User: How does this starting antibody Fv sit on its target, a Zn(2)-C6 fungal-type domain-containing protein from Fusarium oxysporum?

Target: MSSRISKSINRKTEERKFLAESIELSREFADMPCSYCFKHQKECLMTADSSRCSECVRRGRSCDGTRVASSLKKLISQEKKLDKDEEEAGEDLLKLHEELAAL

Starting design: VH: EVQLLESGGGLEQPGGSLRLSCVVSGFTFSRSIMNWVRQAPGKGLEWVAIISPGRGRKYHADSVKGRFTISRDDSKNTLFLQMNNLRAEDTAVYYCTTPGGGVSVTGLGFWGQGTLVTVSS VL: DIVMTQSPLSLPVSPGEPASISCRSTQSLLDDGENYLDWYLQKPGQSPQLLIYLASNRYSGVPDRFSGSGSGTYFTLKISRVEAEDFGVYYCVQRYEFSYTFGQGTKLEIK

Expert: Every structure and outcome here is a model's prediction, not a measurement. Numbering runs sequentially along each chain, without an antibody scheme.

Heavy-chain CDR-H1 and CDR-H2 cover target Pro33, Phe38 and Gln41, while CDR-H3 lies against target Lys42 and Glu43. The light-chain loops meet the target from Phe38 to Lys42 and reach its Arg59.

User: What's the effect of heavy-chain R57I on binding?

Expert: The predicted effect is negative. In CDR-H2, Arg57 rests on target Met32 and Phe38, hydrogen-bonds to Ser35 and the Pro33 backbone, and forms a salt bridge with Asp64. The mutant has no reliable pose, but isoleucine cannot supply those polar links, which probably explains the loss.

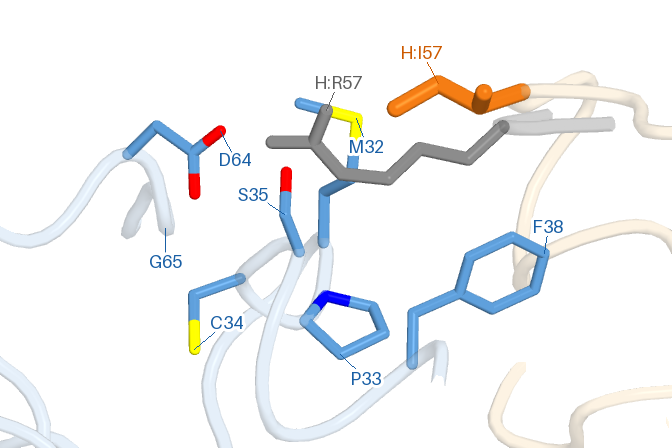
Heavy-chain R57I near target Pro33, Phe38 and Asp64, with the old side chain gray, the new one orange and target residues blue. Each close-up shows one of several predicted models, with close polar atoms joined by dashes; the description keeps to bonds found in a majority of the models.

User: Were the binder to carry heavy-chain N35Y, how would it fare?

Expert: Likely far worse than the parent sequence. Asn35 in CDR-H1 hydrogen-bonds to target Gln41. The mutant cannot be placed confidently; a tyrosine ring may be too large to preserve that close pairing.

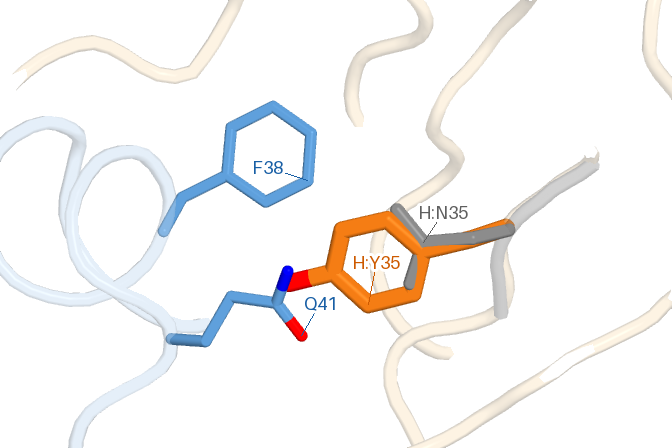
Heavy-chain N35Y beside target Phe38 and Gln41.

User: Would heavy-chain G54N with light-chain Y36W and Y100D gain or lose affinity?

Expert: It is predicted to lose affinity. Heavy-chain Gly54 only grazes target Asp31. Light-chain Tyr36 lies against target His40 and Lys42, while light-chain Tyr100 bonds to the target's Lys39 backbone and touches Gln41. Replacing the tyrosines could disturb this fit, but the mutant's pose is uncertain and no single mutation can be blamed.

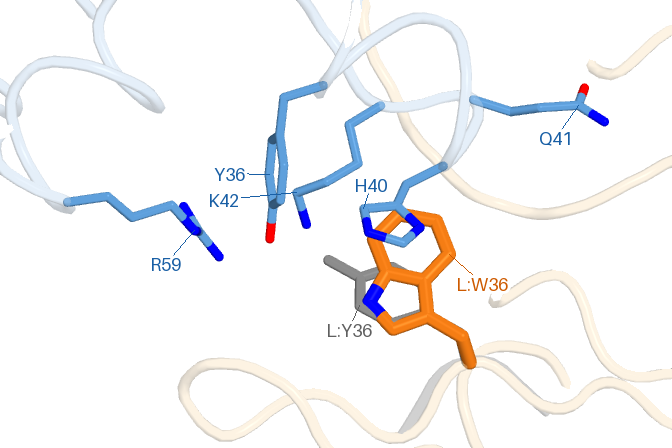
Light-chain Y36W near target His40 and Lys42.

User: Describe the binding consequence of light-chain R95H.

Expert: A large predicted decline. Arg95 in CDR-L3 hydrogen-bonds with target His40, with both residues' backbones involved. No dependable pose emerges for the mutant; the shorter histidine may fail to support that geometry.

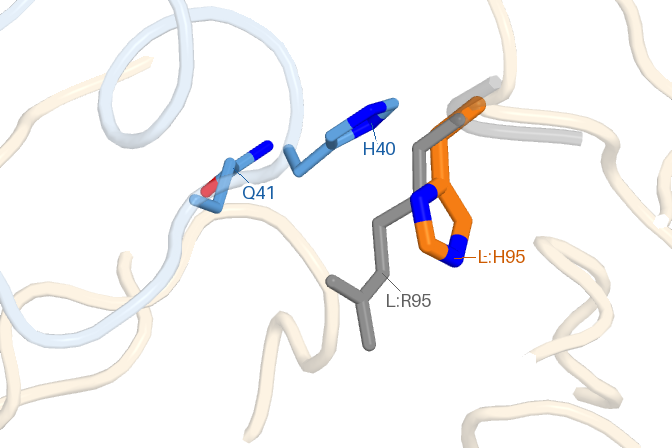
Light-chain R95H beside target His40 and Gln41.

User: What's the effect of heavy-chain V103T?

Expert: Neutral in the prediction, so it is not kept. Val103 in CDR-H3 skims target Glu43, whereas threonine hydrogen-bonds to it through the binder's backbone. Such a bond needs no threonine hydroxyl, which may be why little changes.

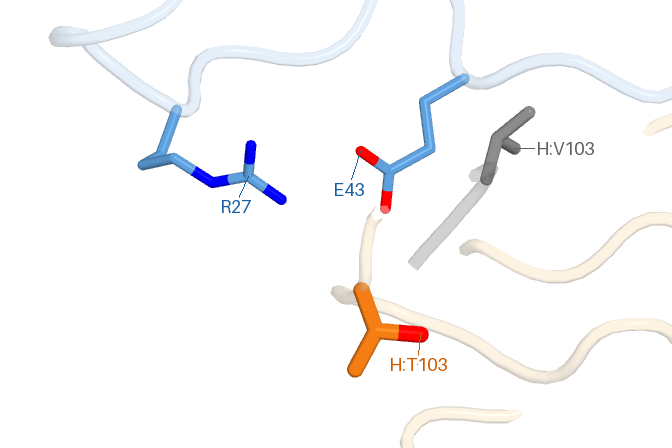
Heavy-chain V103T near target Arg27 and Glu43.

User: How would a mutant with heavy-chain R57S and V105L plus light-chain D31I fare?

Expert: Likely far worse than the parent sequence. Serine lacks heavy-chain Arg57's reach and charge for target Asp64, leucine enlarges the side chain against target Lys42, and isoleucine cannot copy light-chain Asp31's hydrogen bond to target His40. Any of these could contribute, and the new pose is unresolved.

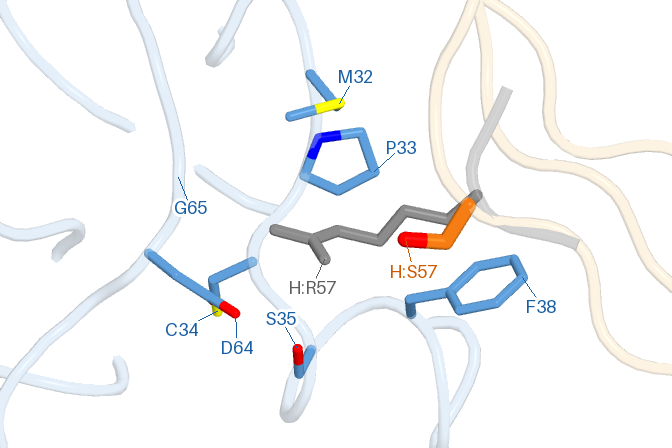
Heavy-chain R57S near target Pro33, Phe38 and Asp64.

User: Is heavy-chain V105S likely to gain or lose affinity?

Expert: A gain is predicted, and this mutant becomes the parent sequence. Val105 in CDR-H3 presses against target Lys42, and serine hydrogen-bonds to it instead. A small hydroxyl plausibly suits this charged neighbour better than a branched hydrocarbon does.

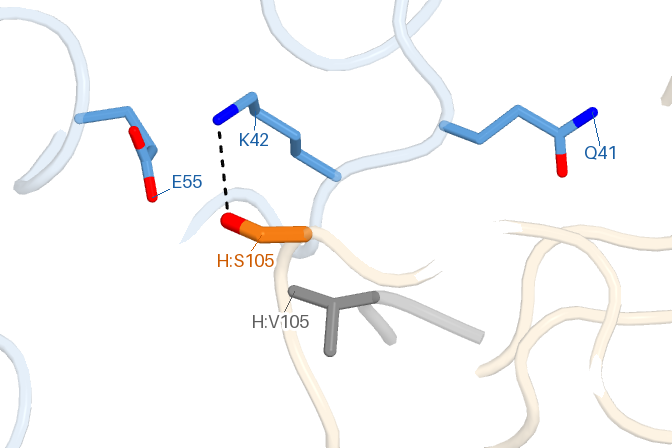
Heavy-chain V105S beside target Gln41, Lys42 and Glu55.

User: What is the consequence of light-chain Y36N?

Expert: A steep predicted decline. In the parent sequence, this CDR-L1 tyrosine hydrogen-bonds to the target's own Tyr36 and Lys42 and nestles against His40 and Lys42. The mutant has no trustworthy pose, but asparagine seems too short to do both jobs.

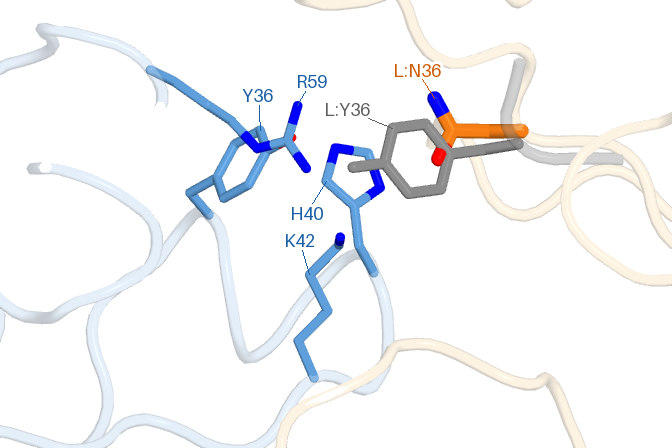
Light-chain Y36N among target Tyr36, His40 and Lys42.

User: What's the effect of heavy-chain K58T and S105V with light-chain Y96L?

Expert: Strongly negative, by prediction. Heavy-chain Lys58 only brushes target Phe38, as light-chain Tyr96 does target Lys39 and His40. Restoring valine removes the serine hydroxyl that bonds to target Lys42. That probably contributes, though without a credible pose the size of the drop is unexplained.

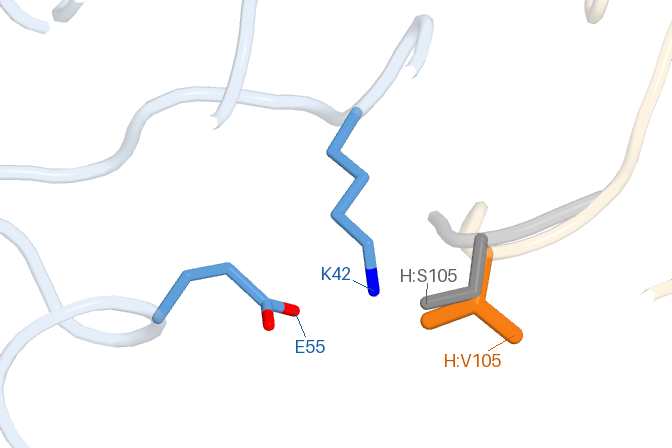
Heavy-chain S105V near target Lys42 and Glu55.

User: How would heavy-chain G101W with light-chain D32Q and R95A fare?

Expert: Likely far worse than the parent sequence. Tryptophan adds bulk where heavy-chain Gly101 just reaches target Glu43. Glutamine lacks the charge for light-chain Asp32's salt bridge with target Arg61, and alanine may unsettle light-chain Arg95's bonds with target His40. The pose is uncertain, and these effects cannot be separated.

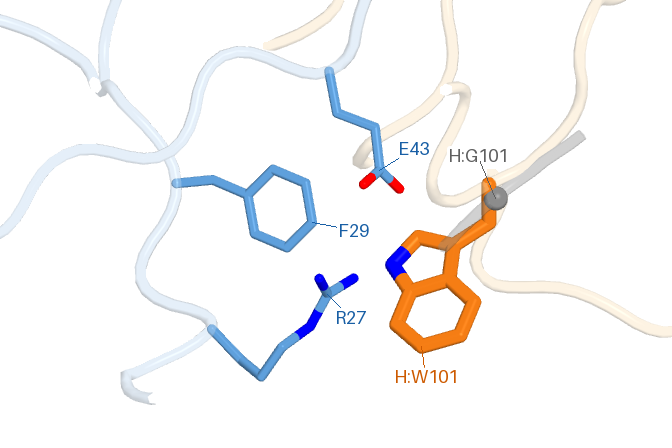
Heavy-chain G101W near target Arg27, Phe29 and Glu43.

User: Would light-chain Y96L alone gain or lose affinity?

Expert: Likely neither; predicted affinity holds, and the parent sequence stays. Either side chain makes only glancing contact with target Lys39 and His40. Changes elsewhere may cancel out: for instance, light-chain Glu97 gains a salt bridge to target Lys39 while light-chain Glu34 loses one to target Arg59.

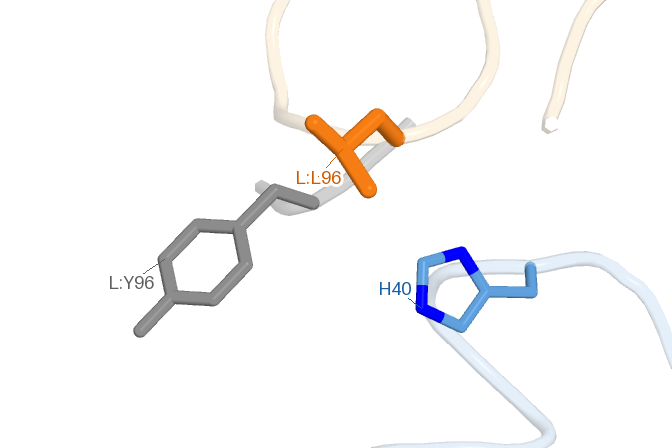
Light-chain Y96L beside target His40.

User: Describe the consequence of heavy-chain V103K.

Expert: A predicted improvement, carried into the parent sequence. By this point Val103's backbone hydrogen-bonds to target Glu43, whereas lysine holds no lasting contact. Elsewhere, heavy-chain Arg57 settles against target Pro33, and light-chain Arg95 against target Gln41. The benefit may be indirect; the local contacts don't explain it.

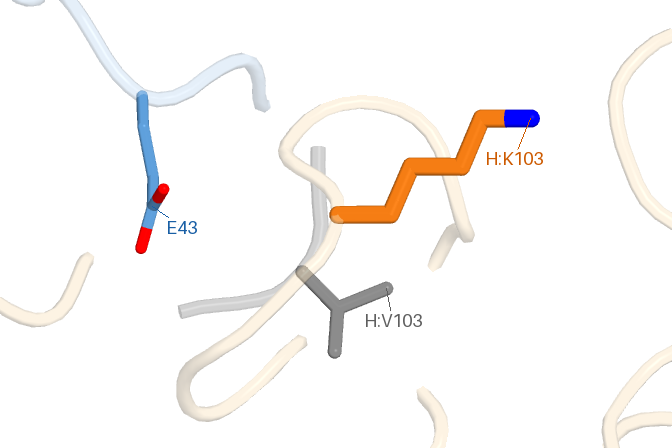
Heavy-chain V103K near target Glu43.

User: What's the effect of heavy-chain R57L?

Expert: Strongly negative in the prediction. Leucine still lies against target Met32, Pro33 and Phe38, but loses the hydrogen bond to the Pro33 backbone and the salt bridge with Asp64. Nonpolar contact alone appears insufficient here.

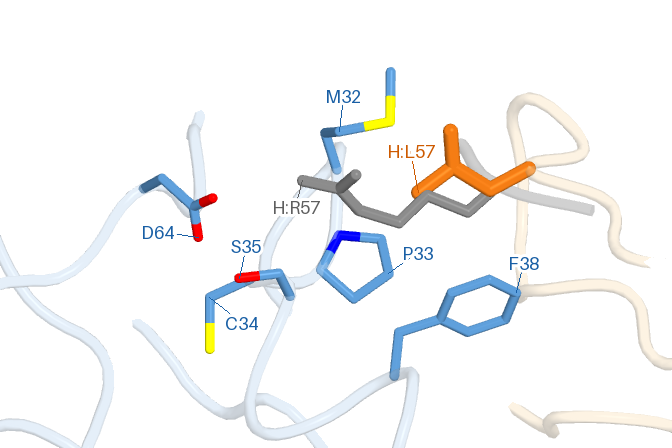
Heavy-chain R57L among target Met32, Pro33, Phe38 and Asp64.

User: How would heavy-chain P99F with light-chain Y36F and Y96D fare?

Expert: Likely worse than the parent sequence. Heavy-chain Phe99 meets target Gln41 and Glu43, where proline only grazes Gln41, and light-chain Asp96 gains a hydrogen bond to target His40. However, light-chain Phe36 cannot hydrogen-bond to target Tyr36, and light-chain Asp31 loses its links to target Lys39 and His40. Together, the losses may outweigh the gains.

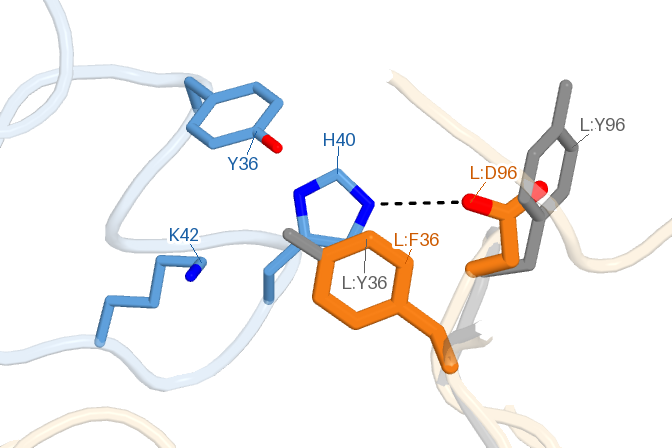
Light-chain Y36F and Y96D near target Tyr36, His40 and Lys42.

User: Would heavy-chain R31N, R55E and G101L together gain or lose affinity?

Expert: A gain is predicted, and all three join the parent sequence. Heavy-chain Asn31 keeps arginine's contact with target Phe29, and position 55 has no stable contact either way. Where glycine only skims target Glu43, heavy-chain Leu101 rests on target Phe29, and the neighbouring Gly102 backbone now bonds to Glu43. Leucine plausibly suits that aromatic ring, but no mutation's share is isolated.

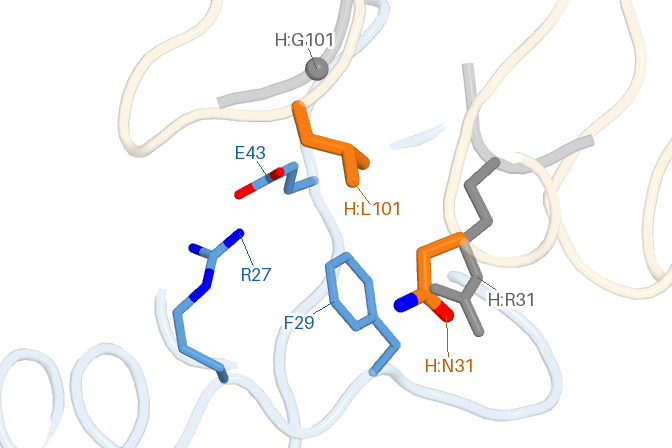
Heavy-chain G101L and R31N near target Arg27, Phe29 and Glu43.

User: What is the consequence of heavy-chain I33A, R57A and L108Y?

Expert: A predicted decline. Heavy-chain Ala33 gives up most of isoleucine's contact with target Gln41, while heavy-chain Tyr108 turns leucine's faint touch there into close contact and a hydrogen bond. Heavy-chain Ala57 retains only target Phe38. Losing the arginine's polar links probably contributes, as its single mutants suggest.

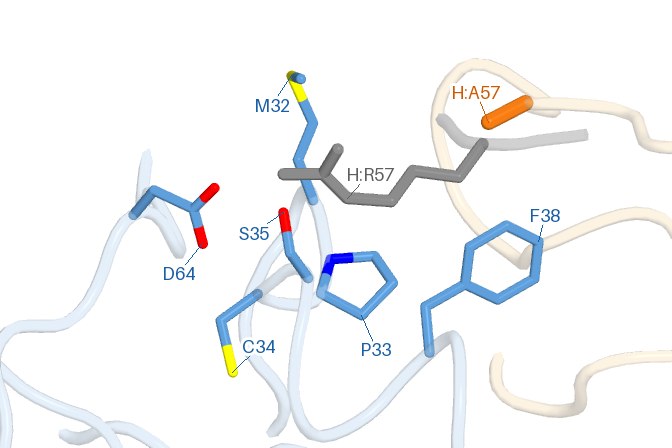
Heavy-chain R57A near target Pro33, Phe38 and Asp64.

User: Which design is best overall?

Expert: The one carrying heavy-chain R31N, R55E, G101L, V103K and V105S. It is predicted to be far better than the start, with moderate confidence in its interface.

Final design: VH: EVQLLESGGGLEQPGGSLRLSCVVSGFTFSNSIMNWVRQAPGKGLEWVAIISPGEGRKYHADSVKGRFTISRDDSKNTLFLQMNNLRAEDTAVYYCTTPGLGKSSTGLGFWGQGTLVTVSS VL: DIVMTQSPLSLPVSPGEPASISCRSTQSLLDDGENYLDWYLQKPGQSPQLLIYLASNRYSGVPDRFSGSGSGTYFTLKISRVEAEDFGVYYCVQRYEFSYTFGQGTKLEIK

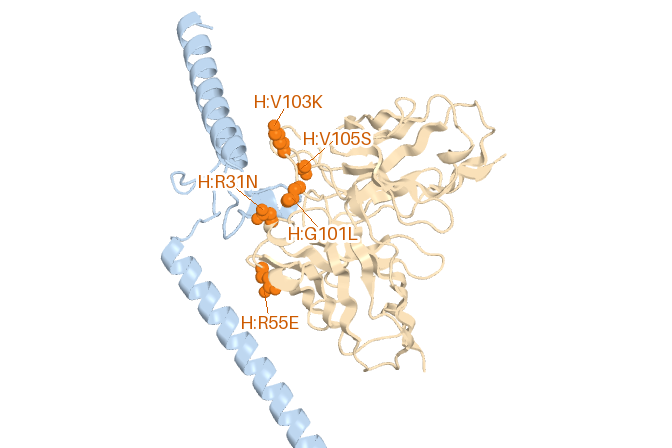
The final complex, with the target pale blue, the binder pale orange and side chains that differ from the start as orange spheres.

User: What does this target want from a binder?

Expert: On the heavy chain, the predictions favor a long, positive Arg57 for target Asp64 and the Pro33 backbone, a compact Asn35 for target Gln41, and a small, polar Ser105 beside target Lys42. They also favor heavy-chain Lys103, for unclear reasons, and heavy-chain Asn31, Glu55 and Leu101 as a set, with the leucine on target Phe29.

On the light chain, they favor Tyr36's ring and hydroxyl by target His40 and Lys42, and Arg95 at target His40. Light-chain Phe98 and Tyr100 cover target Phe38, Lys39 and Gln41, while acidic CDR-L1 residues pair with target Lys39, Lys42, Arg59 and Arg61.

They argue against nonpolar replacements for heavy-chain Arg57, a bulky ring at heavy-chain 35, and shorter side chains at light-chain 36 and 95.